# Editing a minibinder against ThiS

The target is thiamine biosynthesis protein ThiS from Bacteroidota.

Target sequence: MDITVNSKKRSFENAKTVKEILNELNIKSENGIAVAVNKSVITKSDWDDFELKENDSMLLIQATQGG

Starting binder sequence: NNEESKLRVVKAEYDEENYILYVEASDGRKMRFELEKEDEYLTYSIRVGGEVQKGPRILEEDLKSEDGRAEAAVKLLLFLMIYQ

Computed backbone of the complex, before any changes:
């Protein structure tokens, strides 16, 4: 499955849900992260169930935690 | 319907004279983002625990199109959600 993450094309062979894609991106903490797919905000409670489709666009925003 | 549980941007309008992005979300919420211009970029800031946090940089040129306004609106909405 090919999707766009922050305007860069990425290929995921087995991952389909938001949660699975975040895992593939090696993003282990949900703190300070917000996600949208195709202009829709996907809340954390939906990350396990929301499945992306071929050519979907994902926006991923992370907060800076350092001081 | 299958999108009732998702918050999405329905409409985004840009006031180029005052640097304000007006956003309407799918739940009926209407938001007003007062942006600060720095060169060709616009930024939105919030105060969290007494500290100012700057959101993502938005190219003002991108706000000339409907898609660009929608993308900017999503970025700002996501930024706010990080700090809830």
């Amino acid at each position: 499955m090919d999707i766009t993450v922050n305007s860069k094309k990425r290929s995921f062979e087995n991952a389909k849900t938001v949660k699975e894609i975040l895992n593939e991106l090696n993003i282990k903490s949900e703190n300070g992260i917000a996600v949208a797919v195709n202009k829709s905000v996907i809340t954390k409670s939906d990350w396990d169930d929301f499945e992306l489709k071929e050519n979907d666009s994902m926006l991923l925003i992370q907060a800076t935690q350092g001081g | 319907n299958n999108e009732e549980s998702k918050l999405r941007v329905v409409k985004a309008e840009y006031d180029e004279e005052n640097y304000i992005l007006y956003v309407e979300a799918s739940d009926g919420r209407k938001m007003r983002f007062e942006l600060e211009k720095e060169d060709e970029y616009l930024t939105y800031s919030i105060r969290v625990g007494g500290e100012v946090q700057k959101g993502p940089r938005i190219l003002e040129e991108d706000l000339k199109s409907e898609d660009g306004r929608a993308e900017a609106a999503v970025k700002l909405l996501l930024f706010l959600m990080i700090y809830q």

Every structure and binding outcome here is a computer prediction, not a measurement.

## Trial 1: I82V

Problem: The binder's Ile82, in helix 2, packs against the target's Gly32, Ile61, Gln62 and Ala63. Does I82V improve binding, or is it a liability?

Solution: Neither; it is predicted to be neutral, and the starting design remains the running best. Valine trades Gln62 for the target's Ile33 and Ala34, and binder Tyr83 reaches Ala63. Binder Ala70 and Leu77 lose their contacts, so gains and losses may cancel.

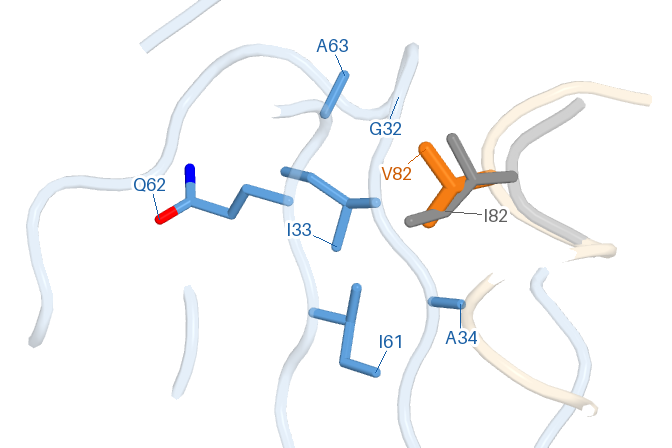
I82V, with the old side chain in gray, the new one in orange, and target residues including Gly32, Ile61 and Ala63 in blue. In every panel, a dashed line is a polar contact in that particular model; the text counts only contacts that most of the models share.

## Trial 2: M31H

Problem: The binder's Met31, in strand 3, has no lasting contact with the target. Is M31H deleterious to binding?

Solution: Yes, it is predicted to be deleterious, and it is dropped. The complex can no longer be modelled reliably. Contacts don't explain this, though histidine might disturb the binder's own fold.

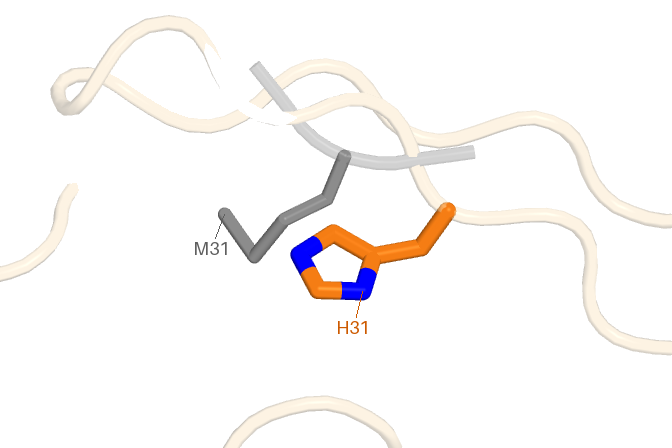
M31H, with no target residue near enough to draw.

## Trial 3: D67E

Problem: The binder's Asp67, in helix 2, forms a salt bridge with the target's Lys39. Is D67E a favourable change?

Solution: It is neutral in the prediction, and Asp67 stays. The longer glutamate only grazes Lys39, suggesting that this bridge adds little here.

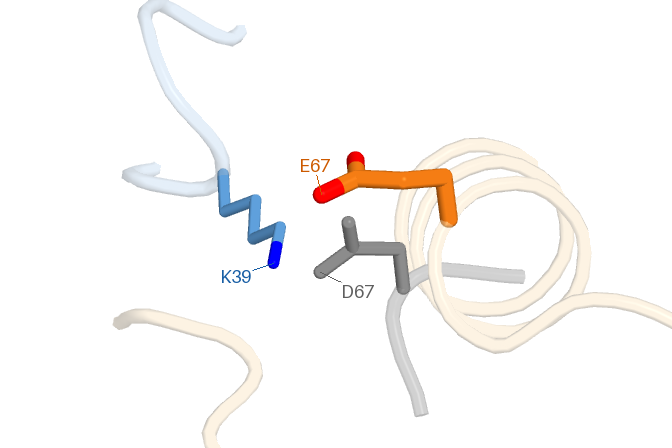
D67E beside the target's Lys39.

## Trial 4: K6R

Problem: The binder's Lys6, in a loop, rests against the target's Ile42 and Phe50. Could K6R cost the binder some of its grip?

Solution: No, the predicted grip tightens greatly, making this the running best. Arginine keeps both contacts and adds a salt bridge to the target's Asp46. Its longer reach and broad charged tip probably let it meet the acid while its stem stays on the hydrophobic pair.

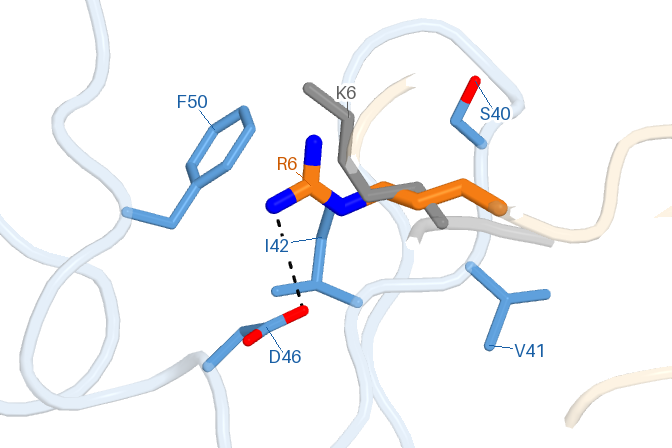
K6R with the target's Ile42, Asp46 and Phe50.

## Trial 5: R6E + D67L + V74L

Problem: The binder's Arg6 and Asp67 pair with the target's Asp46 and Lys39, while its Val74, in helix 2, touches Lys39 and Leu59. Is R6E + D67L + V74L tolerated without loss of affinity?

Solution: No, predicted affinity falls sharply, and the edits are discarded. No dependable binding pose emerges. Glutamate could repel Asp46, and leucine cannot form a salt bridge with Lys39, but the individual effects can't be separated.

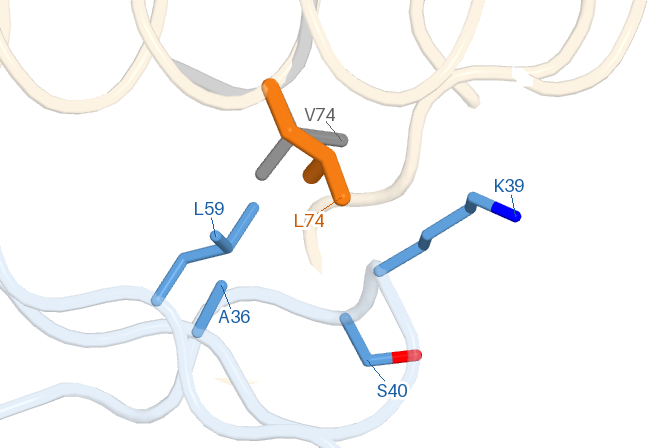
V74L overlaid on the earlier design's pose, near the target's Ala36, Lys39, Ser40 and Leu59.

## Trial 6: F79W

Problem: The binder's Phe79, in helix 2, just brushes the target's Ile61. How is binding affected by F79W?

Solution: Negatively, in the prediction, so Phe79 stays. Tryptophan does settle against Ile61, but binder Pro56 loses that same residue and Arg6 loses the target's Ile42. The larger ring may shift the fit elsewhere.

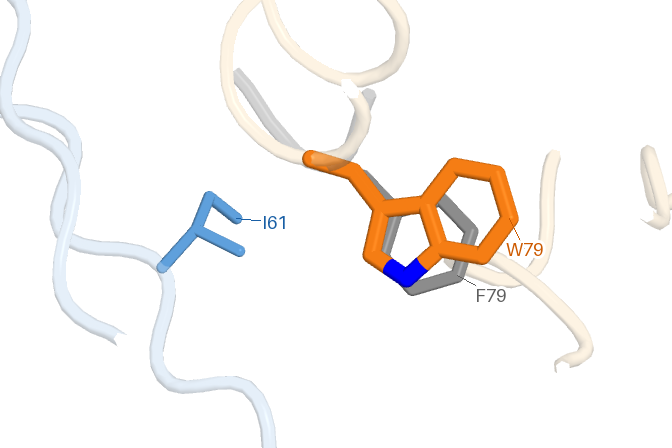
F79W beside the target's Ile61.

## Trial 7: L35F + M81I + I82V

Problem: The binder's Leu35, in strand 3, makes no regular target contact. In helix 2, Met81 touches the target's Val41, and Ile82 touches Gly32, Ile61 and Gln62. Does L35F + M81I + I82V help binding, or is it a liability?

Solution: It improves predicted binding and becomes the running best. Phe35 still makes no regular contact, Ile81 adds the target's Ala34, and Val82 trades Gln62 for Ile33, Ala34 and Ala63. Binder Tyr83 now touches Ala63 and hydrogen-bonds to the backbone of the target's Thr64. Compact branched side chains may fit this flat patch better, but I82V alone was neutral, and no single edit can take the credit.

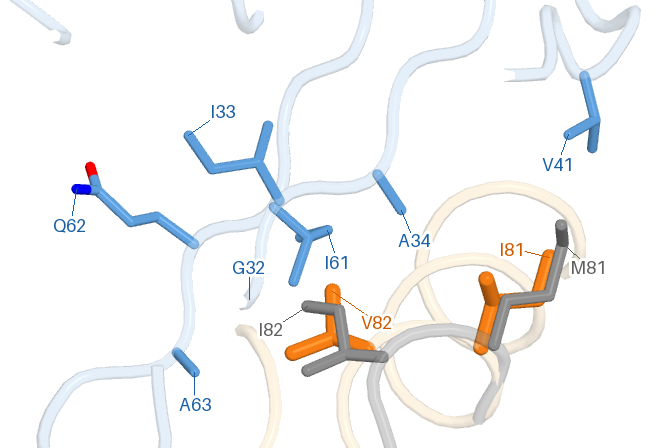
I82V and M81I with target residues including Gly32, Ala34, Val41, Ile61 and Ala63.

## Trial 8: V74M

Problem: The binder's Val74 lies against the target's Lys39 and Leu59. Is V74M deleterious to binding?

Solution: No, it is predicted to be advantageous, and this is the new running best. Methionine keeps both partners and adds the target's Ala36, Ser40 and Val41, although binder Ala70 loses Lys39. The long, flexible side chain seems to fill space that valine leaves empty.

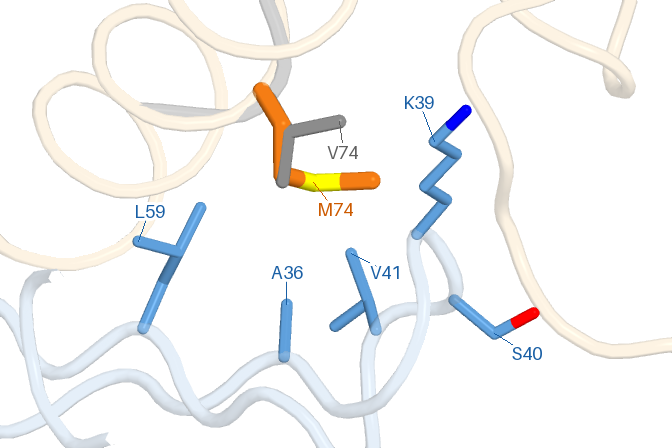
V74M with the target's Ala36, Lys39, Ser40, Val41 and Leu59.

## Trial 9: R8H + I81A + Y83F

Problem: The binder's loop residue Arg8 touches the target's Ser40, and Ile81 covers Ala34 and Val41. Tyr83, in helix 2, contacts Ala63 and hydrogen-bonds to the Thr64 backbone. Would R8H + I81A + Y83F be favourable for binding?

Solution: No, it is predicted to be strongly unfavourable, and the running best stands. His8 and Ala81 hardly reach the target. Phe83 keeps Ala63 but, lacking a hydroxyl, loses the hydrogen bond. The binder's Asp67 salt bridge also goes. Any of these losses could contribute.

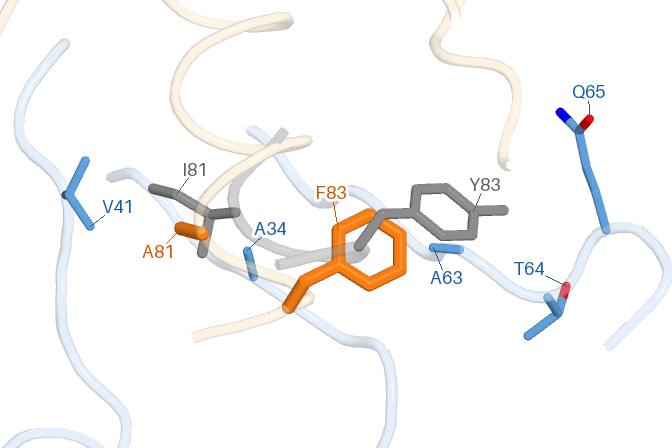
Y83F and I81A with the target's Ala34, Val41, Ala63, Thr64 and Gln65.

## Trial 10: R6N

Problem: The binder's Arg6 lies along the target's Ser40, Ile42 and Phe50 and pairs with Asp46. Could R6N weaken the binder's grip?

Solution: Yes, the modelled grip loosens greatly, so Arg6 stays. Asparagine only skims the surface, and binder Met74 loses Ser40. Short and uncharged, asparagine apparently replaces neither the packing nor the salt bridge.

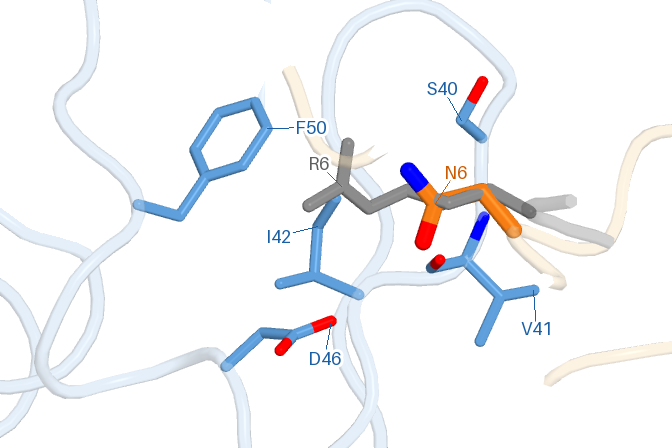
R6N with the target's Ser40, Val41, Ile42, Asp46 and Phe50.

## Trial 11: L7G

Problem: The binder's loop residue Leu7 packs against the target's Val41, and their backbones share a hydrogen bond. Is L7G tolerated without loss of affinity?

Solution: No, much predicted affinity is lost, and the edit is dropped. Glycine makes only faint contact, and neighbouring Arg6 loses the target's Ser40, Asp46 and Phe50. Glycine's flexibility probably unsettles the loop that positions the arginine.

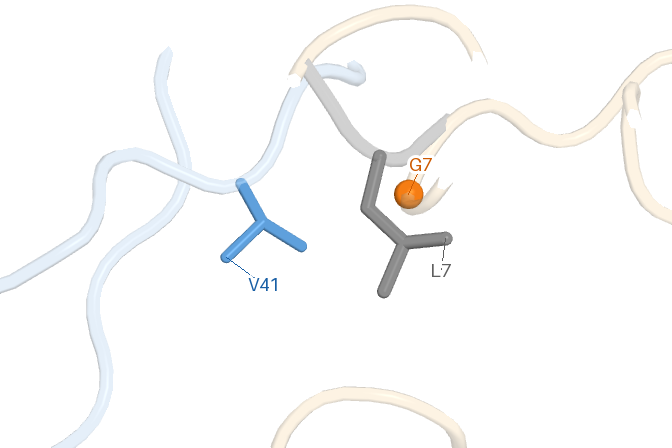
L7G beside the target's Val41.

## Trial 12: L78A

Problem: The binder's Leu78, in helix 2, sits on the target's Ala34, Val35, Ala36, Val41, Leu59 and Ile61. What does L78A do to binding?

Solution: It is predicted to harm binding severely, so Leu78 stays. The variant finds no reliable pose. Alanine likely leaves a hollow over the middle of this hydrophobic patch.

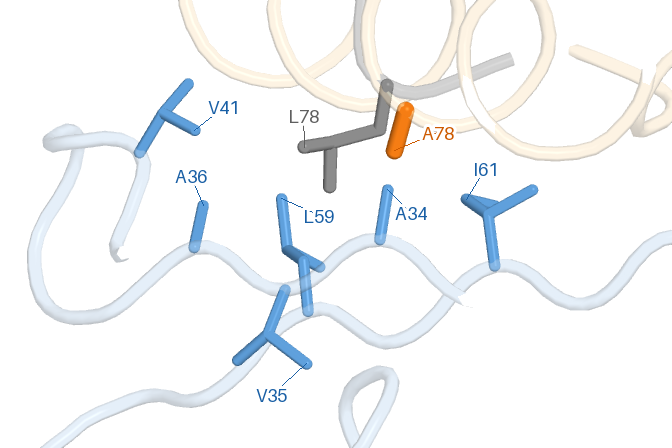
L78A overlaid on the earlier design's pose, with target residues including Ala34, Val41, Leu59 and Ile61.

## Trial 13: R6E + M74L + L78V

Problem: The binder's Arg6 pairs with the target's Asp46, while Met74 and Leu78 both cover Ala36, Val41 and Leu59. Is R6E + M74L + L78V an improvement or a liability?

Solution: It is a major predicted liability and is not kept. How the variant would sit on the target is uncertain. Charge repulsion at position 6 and shorter reach at 74 and 78 are plausible causes, but none is isolated.

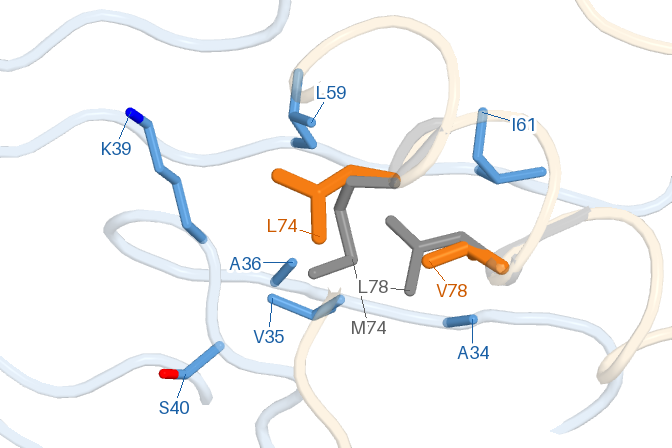
M74L and L78V overlaid on the earlier design's pose, with target residues including Ala36, Lys39, Leu59 and Ile61.

## Trial 14: V9E

Problem: The binder's loop residue Val9 has only marginal contact with the target's Lys39. Is V9E deleterious to binding?

Solution: Yes, severely so in the prediction, and Val9 stays. Despite the nearby positive charge, no convincing complex forms. That marginal contact doesn't explain the loss. Valine may support the loop, whose backbone at this position hydrogen-bonds to Lys39 in the starting design.

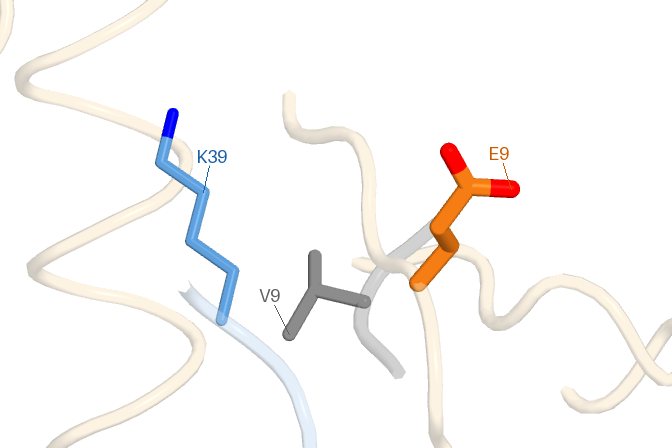
V9E beside the target's Lys39.

## Trial 15: R6L + I81M + V82S

Problem: The binder's Arg6 pairs with the target's Asp46, Ile81 touches Ala34 and Val41, and Val82 nestles among Gly32, Ile33, Ala34, Ile61 and Ala63. Does R6L + I81M + V82S favour binding?

Solution: No, the prediction is strongly unfavourable, and the running best is unchanged. The binding pose becomes unreliable. Leucine removes a charge and serine brings polarity to a nonpolar site. Either could matter, as could the return to methionine.

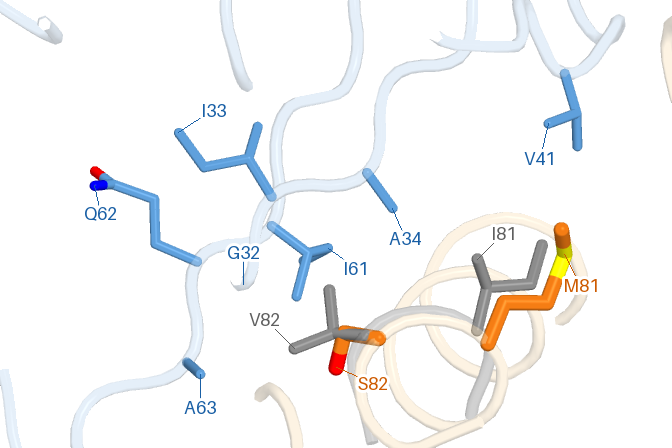
V82S and I81M overlaid on the earlier design's pose, with target residues including Gly32, Ala34, Val41 and Ile61.

## Trial 16: V82N

Problem: The binder's Val82 contacts the target's Gly32, Ile33, Ala34, Ile61 and Ala63. Could V82N cost the binder some grip?

Solution: Yes, the predicted grip loosens greatly, so Val82 stays. Asparagine hydrogen-bonds to the backbones of Gly32 and Ile33 but leaves Ala34 and Ile61. Binder Lys75 picks up Ile61, while the Asp67 salt bridge and Tyr83 hydrogen bond disappear. The new polar bonds seem a poor trade for hydrophobic packing.

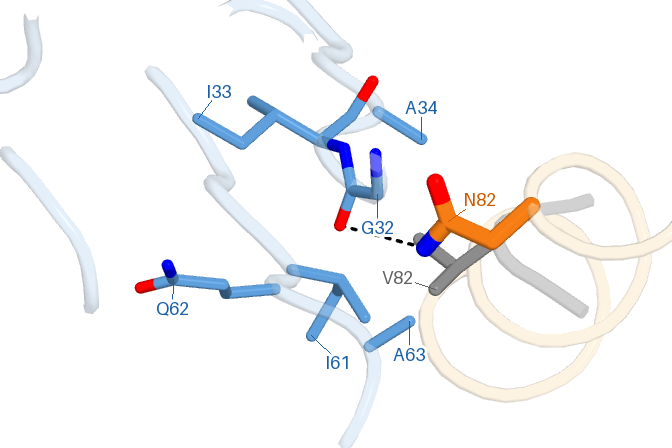
V82N with target residues including Gly32, Ile33, Ala34, Ile61 and Ala63.

## Trial 17: E51Q

Problem: The binder's Glu51, in strand 5, lightly brushes the target's Gln65. Is E51Q tolerated without loss of affinity?

Solution: Yes, predicted affinity is about the same, and the running best keeps Glu51. Glutamine makes no lasting target contact, so this charge appears unimportant.

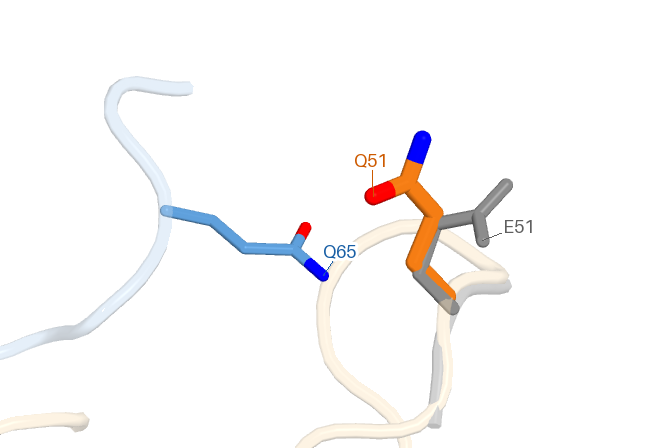
E51Q near the target's Gln65.

## Trial 18: L78M

Problem: The binder's Leu78 covers the target's Ala34, Val35, Ala36, Val41, Leu59 and Ile61. How does L78M affect binding?

Solution: Negatively, in the prediction, though less severely than L78A, and Leu78 stays. Methionine keeps most partners but loses Val41. Binder Met74 also loses Ser40, and the Asp67 salt bridge goes. Leucine's branched shape probably matters alongside its hydrophobicity.

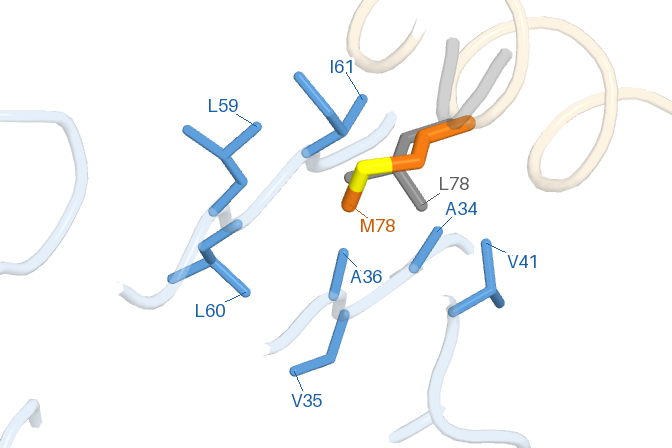
L78M with target residues including Ala34, Ala36, Val41, Leu59 and Ile61.

## What ThiS wants from a binder

The best design comes from trial 8 and carries K6R + L35F + V74M + M81I + I82V. It is predicted to bind far better than the start, with a confidently modelled interface.

Final sequence: NNEESRLRVVKAEYDEENYILYVEASDGRKMRFEFEKEDEYLTYSIRVGGEVQKGPRILEEDLKSEDGRAEAAMKLLLFLIVYQ

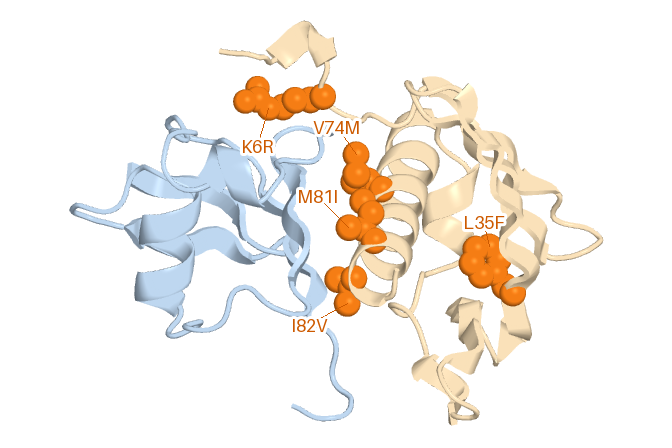
The final complex, with the target in pale blue, the binder in pale orange, and side chains that differ from the start as orange spheres.

The predictions favour well-fitted hydrophobic side chains along binder helix 2, covering the target's strands around Ala34, Val41, Leu59 and Ile61. That means leucine at the central position 78, a far-reaching methionine at 74, and valine or isoleucine at 82. Ile81 and the hydrogen-bonding Tyr83 also suit this surface, though neither is tested alone.

In the binder's loop, the predictions favour arginine at 6, long enough to cross the target's Ile42 and Phe50 and pair with Asp46. They also favour keeping Leu7 against the target's Val41, and Val9 close by. The Asp67 salt bridge and the charge at 51 appear less important.

The changes that the predictions disfavour are a short, neutral residue at 6, glycine at 7, glutamate at 9, alanine or methionine at 78, tryptophan at 79 and a polar side chain at 82. Positions away from the target need care too, as histidine at 31 shows.